A phenylalanine on a loop, flanked by an asparagine and a proline, marked this site on a DUF5675 domain-containing protein from Prevotella. Two more phenylalanines lay on another loop, with charged residues nearby. The starting design was a helical minibinder of 87 residues.

Target sequence: MTKIILKRIAKKKDYTIGCLYVDSNFVCNTLEDTDRGLKDTDNVLYVKAHKIFGKTAIPVGTYKIELTYSPKFKRVLPLLTNVKGFSGIRIHQGNFPTDTDGCILVGMNTFKGGVFRSEEKLNKLMELLKDKKDIEIEIK

Starting binder sequence: GEEMEEEYKELKREAEEQFADENLSDDEVDFAMLAFEFLRKSRKMLRRLVRHAKKQGDERNLRVIRKFLRKKGLEEEFAEDLEAEEQ

Computed backbone of the complex, before any changes:
């Protein structure tokens, strides 16, 4: 079991900043949309009623990750499975909240509301995950 | 990897050379590096960075952006994106 921890550390009006760890080793920061207090124990109808499309971070909780080809990004990326009220949630490259509709962006949070070195940190993450068969992410 | 690290070292050298007389902090150098990276991709990407900094009220990095645009001769092209801040 390879365990990813996403610890959300700053929750702002339009974005959420986190720290990403793989097997307890810090890898990078994350950038997500607004954290609206959703949990994976919430009813799916509650999640759908309280999310704003393209502007809502996924519920906190634990998700299985599959490494699958993304036609949009033309590469293999992590896909979070069984995310209540959301579909197509991946970890991918981007710099601003407007680069995603609920996905998790990676990089270094060196400026307000964004991340730098996103492609570099994504490539590092993929090197850590590429040969792993059993991957989980806990978002908290 | 190693190739990506070399690219960021080059960007850092370029930012430090362009801003040698400006006495930028490490965070300001990182933001200048991002501006260089975006401009290399397109004017549209650089405009997204400018608009983002304005939306966030990021006064320190807006000053870095203005200096960057001046040094690149792009002040007129981005004047409307910056005009509300120049008074």
């Amino acid at each position: 079991m390879t365990k990813i921890i996403l610890k959300r550390i700053a929750k702002k009006k339009d974005y959420t900043i986190g720290c990403l760890y793989v097997d307890s080793n810090f890898v990078c920061n994350t950038l997500e949309d607004t954290d609206r207090g959703l949990k994976d124990t919430d009813n799916v109808l509650y999640v759908k009623a309280h999310k704003i499309f393209g502007k809502t971070a996924i519920p906190v909780g634990t998700y299985k990750i599959e490494l699958t080809y993304s036609p949009k990004f033309k590469r293999v990326l992590p896909l979070l499975t069984n995310v209540k009220g959301f579909s197509g949630i991946r970890i991918h490259q981007g710099n601003f909240p407007t680069d995603t509709d609920g996905c998790i962006l990676v990089g270094m949070n060196t400026f307000k509301g964004g991340v730098f070195r996103s492609e570099e940190k994504l490539n590092k993450l993929m090197e850590l995950l590429k040969d792993k068969k059993d991957i989980e992410i806990e978002i908290k | 990897g190693e190739e990506m690290e070399e690219e960021y070292k080059e960007l850092k050298r370029e930012a430090e050379e362009q801003f040698a007389d400006e006495n930028l902090s490490d965070d300001e150098v990182d933001f200048a590096m991002l501006a260089f990276e975006f401009l290399r991709k397109s004017r549209k990407m650089l405009r997204r960075l400018v608009r983002h900094a304005k939306k966030q009220g990021d006064e320190r990095n807006l000053r870095v952006i203005r200096k960057f645009l001046r040094k690149k001769g792009l002040e007129e092209e981005f004047a409307e994106d910056l005009e509300a801040e120049e008074q």

All structures and changes in binding described here came from computation, not from experiment. Each step made one or more swaps in the template, the best binder so far, and was compared with it.

The first step was H52Y, in the binder's third helix. His52 lay against the target's Phe96, Phe111 and Gly113 and hydrogen-bonded to the Lys112 backbone. The swap was predicted to weaken binding greatly. Tyrosine kept the packing and added Pro97, but its hydrogen bond went to the Gly113 backbone instead. The longer side chain may have fitted this loop less well.

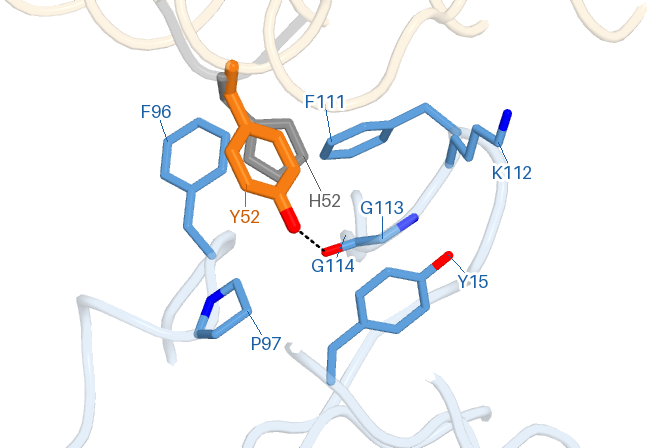
H52Y near the target's Phe96, Phe111, Lys112 and Gly113, with the old side chain gray, the new one orange and target residues blue. In every panel, a dashed line is a polar contact in that particular model; a bond that most other predictions lack is treated as absent in the text.

Next came E5Q+L49K+Q56A. Glu5, in the first helix, sat near the like charge of the target's Glu120, while in the third helix Leu49 touched Phe96 and Gln56 touched Lys112. Predicted binding weakened sharply. No reliable pose emerged, so the new contacts were unknown. A lysine charge against an aromatic patch was one plausible cost.

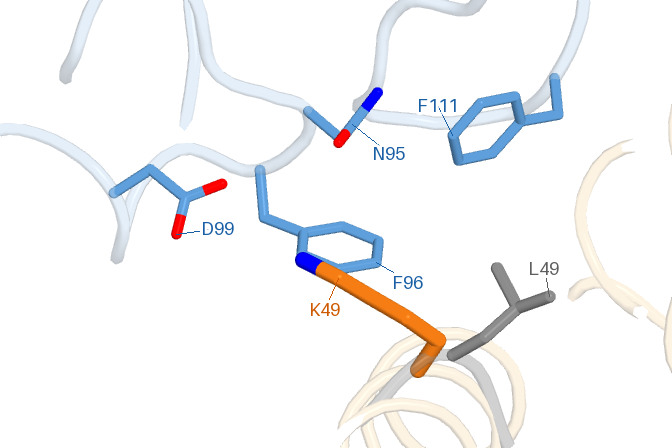
L49K, laid onto the earlier design's pose, near the target's Phe96, Asp99 and Phe111.

Y8H+F31A+M33P replaced Tyr8, which rested on the target's Phe116, Arg117 and Glu120, and two second-helix residues, Phe31 against Phe111 and Met33 against Phe116. A large weakening of binding was predicted. This variant also could not be placed with confidence. It had lost hydrophobic surface, and proline may have disrupted the helix.

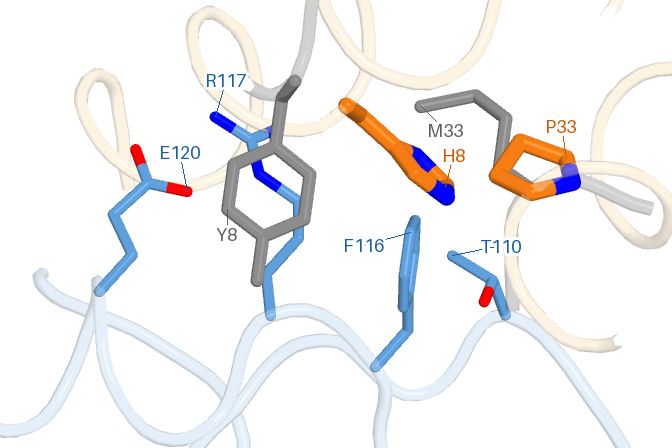
Y8H and M33P, laid onto the earlier design's pose, near the target's Phe116, Arg117 and Glu120.

Y8F+F31Y+K55N moved a hydroxyl from Tyr8 to Phe31, the partners of the target's Phe116 and Phe111, and replaced Lys55, which grazed Asp14. Together they were predicted to weaken binding. Phe8 kept Phe116 and Arg117 but lost Glu120, Tyr31 stayed on Phe111, and Asn55 made no lasting contact. The Tyr8 hydroxyl may have helped at the polar edge of the site, though it was not tested alone.

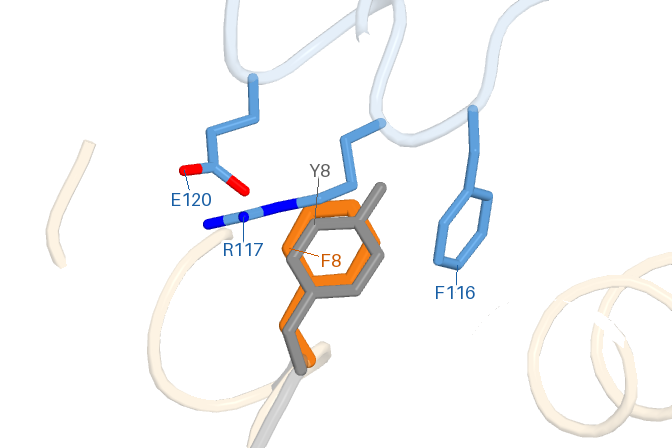
Y8F beside the target's Phe116, Arg117 and Glu120.

In D30Y+F38M+L49W, the outgoing Asp30 touched the target's Thr110 and Phe116, Phe38 touched Asn95 and Phe96, and Leu49 touched Phe96. The step was predicted to weaken binding substantially. Met38 and Trp49 kept their predecessors' partners and the binder's Gln56 gained a backbone hydrogen bond to Lys112, but Tyr30 had no stable contact. That loss, or crowding by tryptophan, could have been responsible.

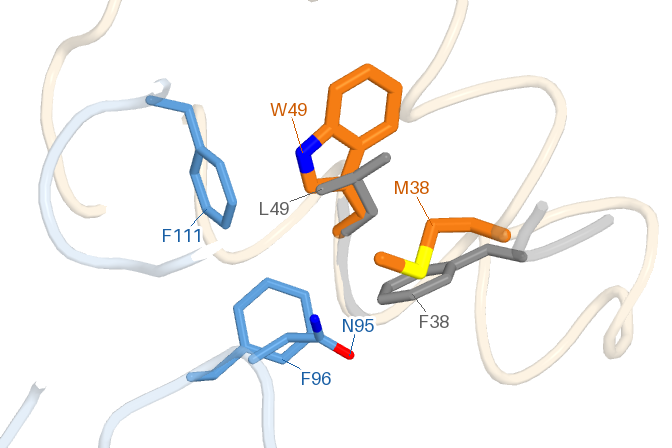
F38M and L49W near the target's Asn95, Phe96 and Phe111.

F38M was then made alone, removing the second-helix ring that lay on the target's Asn95 and Phe96. It was predicted to strengthen binding and became the template. Methionine only brushed Asn95, so the contacts did not explain the gain, though a flexible chain may have been easier to accommodate. The result pointed to the other two swaps as the trouble in the previous step.

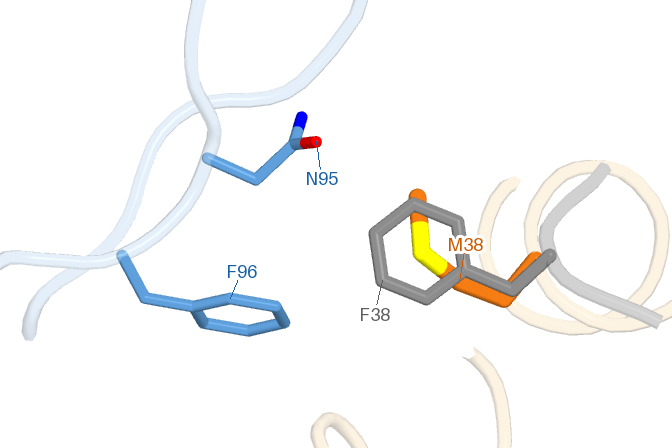
F38M beside the target's Asn95 and Phe96.

D30E lengthened the second-helix Asp30, which by now only grazed the target's Phe116. Predicted binding was essentially unchanged, and the template stayed. Glutamate reached Thr110 and Phe116, but that packing apparently added little.

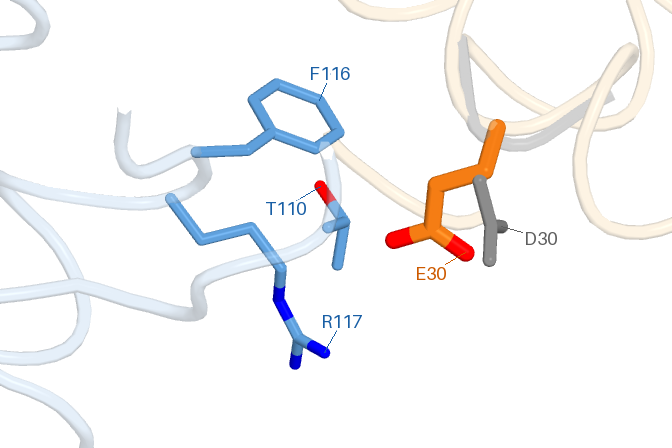
D30E near the target's Thr110, Phe116 and Arg117.

G1D+E2K+L34A changed Gly1, which skimmed the target's Asn123, Glu2, which had no regular partner, and the second-helix Leu34, which spanned Phe111 and Phe116. Binding was predicted to weaken greatly. Neither new terminal residue held a contact. Ala34 kept only Phe116, while the binder's Leu49 picked up Phe111. The blame could not be divided between the smaller side chain and the altered terminal charges.

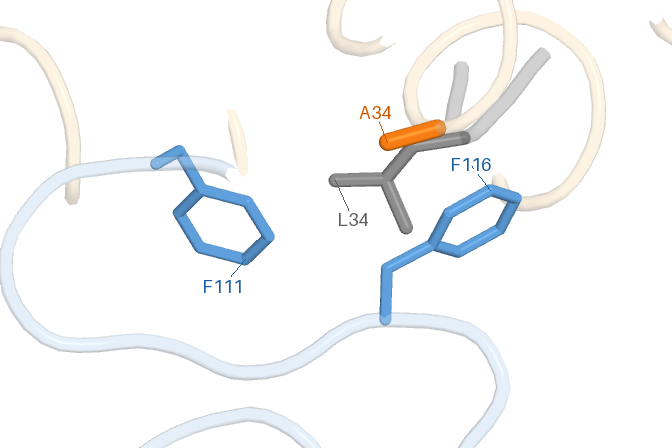
L34A beside the target's Phe111 and Phe116.

M4L+A20K+D30E followed. Met4, in the first helix, lay along the target's Glu119 and Glu120, Ala20 sat in a loop off the interface, and Asp30 grazed Phe116. The combination was predicted to strengthen binding, and all three swaps were carried forward. Leu4 kept both glutamates, Lys20 stayed clear of the target, and Glu30 formed a salt bridge with Arg117. That bridge was a plausible contributor, but D30E alone had been neutral, so its companions probably mattered.

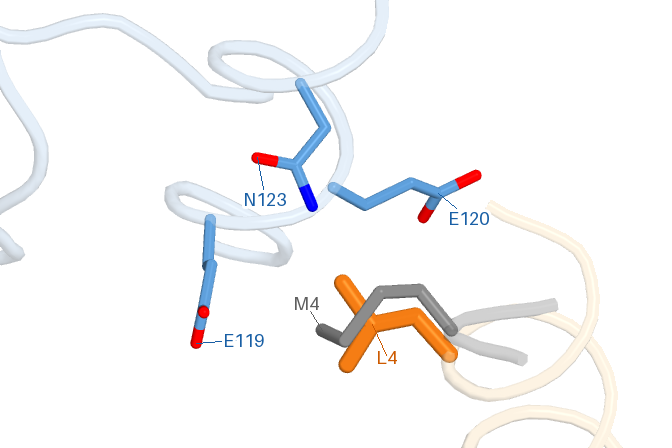
M4L near the target's Glu119, Glu120 and Asn123.

E22V+V29T+Q56M altered two residues without steady target contacts, along with Gln56, which leaned on the target's Lys112. The prediction was for weaker binding. Met56 touched Tyr15 and Lys112 and made a backbone hydrogen bond to the latter, while Val22 and Thr29 made no contacts. The binder's Glu30 lost its bridge to Arg117, which may have outweighed those additions.

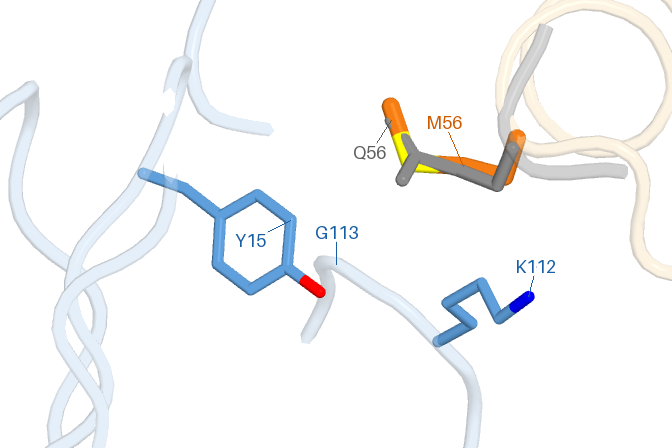
Q56M near the target's Tyr15, Lys112 and Gly113.

Y8R+F31I+M38S removed Tyr8 from the target's Phe116, Arg117 and Glu120, Phe31 from Phe111, and Met38 from Asn95. This was predicted to weaken binding severely. No dependable pose was found. Losing both rings and placing an arginine near the target's Arg117 were possible causes.

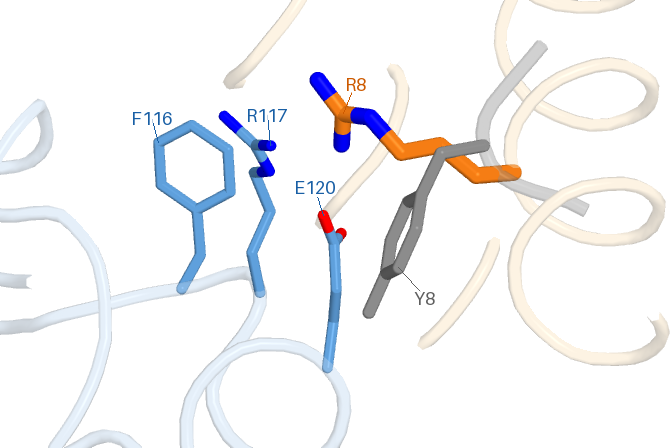
Y8R near the target's Phe116, Arg117 and Glu120.

L34A by itself shortened the leucine spanning the target's Phe111 and Phe116. It was predicted to weaken binding. Ala34 touched only Phe116, and its binder neighbors made new contacts: Glu30 with Thr110, Glu37 with Phe116 and Leu49 with Phe111. The salt bridge from Glu30 to Arg117 disappeared, suggesting that the repacking came at a price.

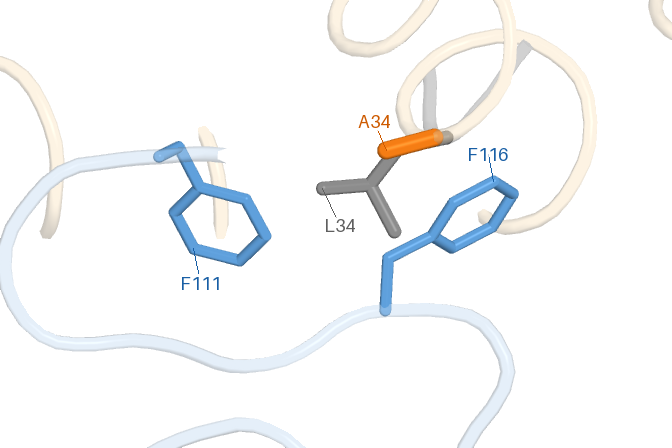
L34A next to the target's Phe111 and Phe116.

L4V trimmed the leucine lying along the target's Glu119 and Glu120. It left predicted binding about the same and was not kept. Valine touched both glutamates, so a modest nonpolar side chain seemed sufficient there.

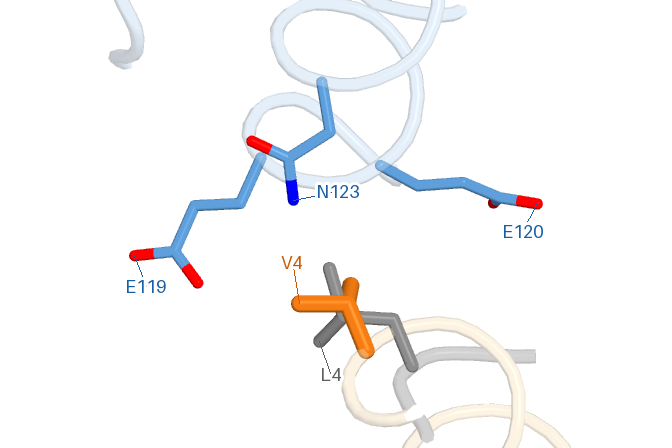
L4V beside the target's Glu119, Glu120 and Asn123.

Q18L+A53V+K67I changed residues in the first, third and fourth helices, none in regular contact with the target. The set was predicted to strengthen binding and became the template. The new side chains also made no steady target contact, but the binder's Asp58 gained a hydrogen bond to the Lys112 backbone. The added nonpolar bulk may have steadied the helices and the loop carrying Asp58, though no single swap could be credited.

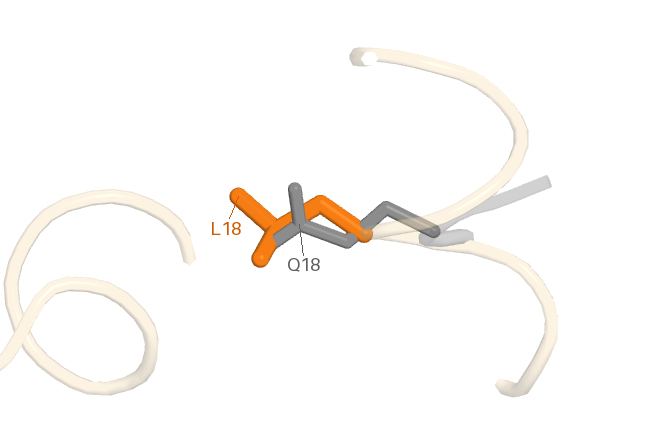
Q18L, with no target residue close enough to be drawn.

L34A was made on this template too, where Leu34 still touched the target's Phe111 and Phe116. Here it was predicted to strengthen binding, and it was kept. Ala34 again held only Phe116. The binder's Glu37 gained Phe116, Met38 gained Phe96 and Leu49 gained Phe111, while Glu30 left Phe116 but retained its bridge to Arg117. The three preceding swaps may have let the helices settle closer without sacrificing that bridge.

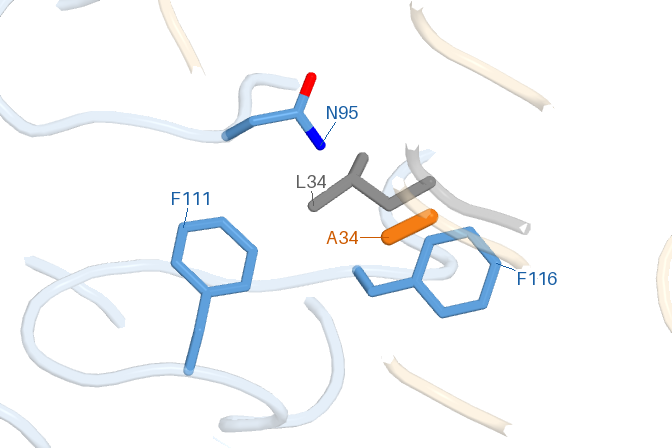
L34A near the target's Asn95, Phe111 and Phe116.

Y8Q+F31S+H52L replaced Tyr8 on the target's Phe116, Arg117 and Glu120, Phe31 on Phe111, and His52, which lay on Phe96, Phe111 and Gly113 and now hydrogen-bonded to both the Lys112 and Gly113 backbones. Predicted binding weakened steeply. Gln8 hydrogen-bonded to Arg117 and Ser31 still touched Phe111, but Leu52 lost Phe111 and both bonds. The binder's Tyr8, Met33 and Glu37 contacts with Phe116 were all gone, as was Asp58's bond to Lys112. New polar contacts apparently could not make up for so much.

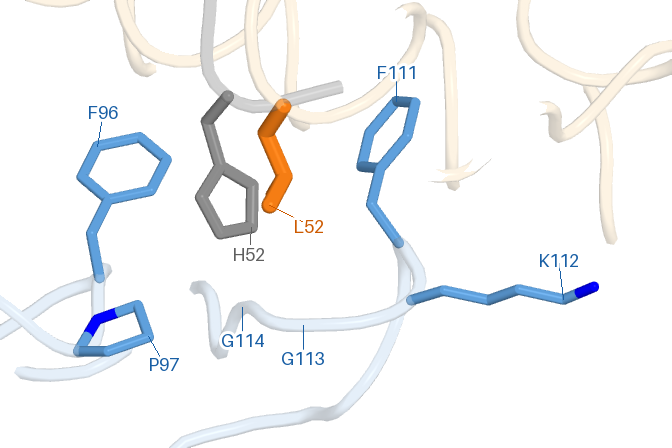
H52L near the target's Phe96, Phe111, Lys112 and Gly113.

Q56I changed only Gln56, by then resting on the target's Tyr15 and Lys112. The swap was predicted to weaken binding greatly. Isoleucine kept Tyr15 but lost Lys112, and the binder's Asn61 lost its hydrogen bond to the Thr110 backbone. A short, branched side chain probably sat poorly against this loop.

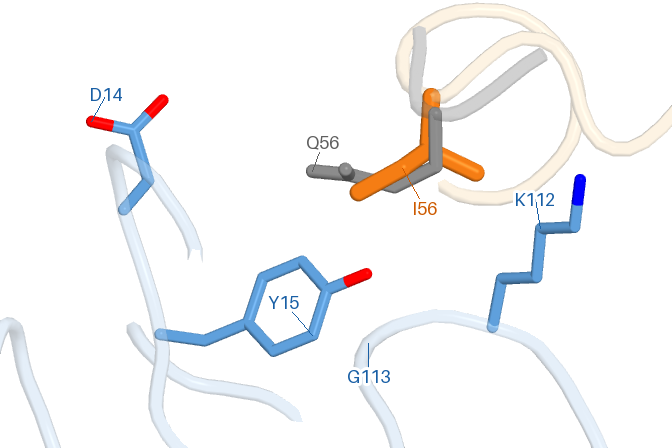
Q56I near the target's Tyr15 and Lys112.

Y8V+F31L+Q56R exchanged Tyr8, on the target's Phe116, Arg117 and Glu120, Phe31, on Phe111, and Gln56, on Tyr15 and Lys112. Much weaker binding was predicted. Leu31 and Arg56 kept those contacts, and salt bridges formed from Arg56 to the target's Asp14 and from the binder's Asp58 to Lys112. However, Val8 lost Phe116, Met38 lost Phe96, and Asp58 and Asn61 lost their bonds to the target backbone. The new charge pairs seemed a poor trade.

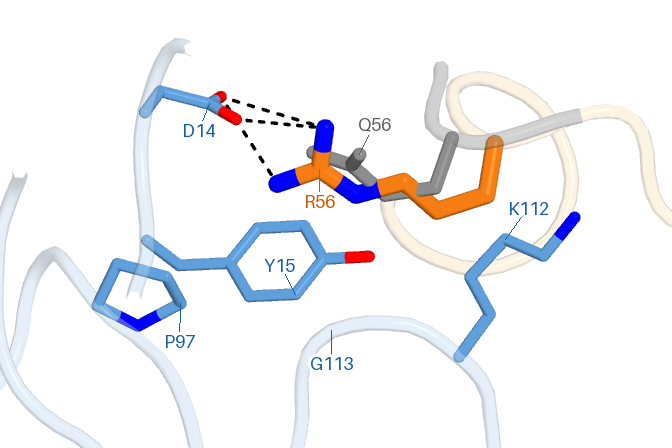
Q56R near the target's Asp14, Tyr15 and Lys112.

The best design carried M4L+Q18L+A20K+D30E+L34A+F38M+A53V+K67I. It had a confidently modelled interface and was predicted to bind far more strongly than the start.

Final binder sequence: GEELEEEYKELKREAEELFKDENLSDDEVEFAMAAFEMLRKSRKMLRRLVRHVKKQGDERNLRVIRIFLRKKGLEEEFAEDLEAEEQ

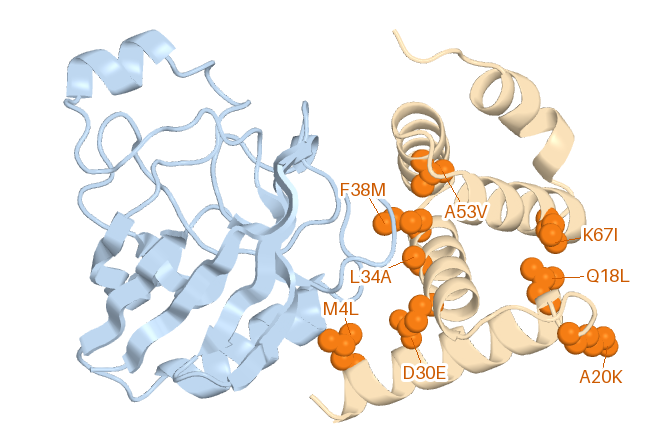
The final complex, with the target pale blue, the binder pale orange and side chains that differ from the start as orange spheres.

The predictions favored nonpolar cover for the target's Phe96, Phe111 and Phe116. The binder's Met38 and Leu49 covered the first, Phe31, Leu49 and Val53 the second, and Tyr8, Met33, Ala34 and Glu37 the third. Every step that altered Tyr8 and Phe31 weakened predicted binding, although neither was changed alone. More bulk was not reliably better: methionine was preferred to phenylalanine at binder position 38, leucine or valine served at 4, and alanine at 34 helped only once Leu18, Val53 and Ile67 were present.

Around that core, the predictions favored polar side chains that reached the target backbone from Thr110 to Gly113, namely the binder's His52, Asp58 and Asn61, with Gln56 lying on Tyr15 and Lys112. The binder's Glu30 paired with Arg117, and its Arg48, never varied, touched Phe96 and bonded to Thr98 and Asp99. The changes to avoid were tyrosine at binder position 52, isoleucine at 56, and combinations that stripped the rings from 8 and 31 or broke Glu30's salt bridge.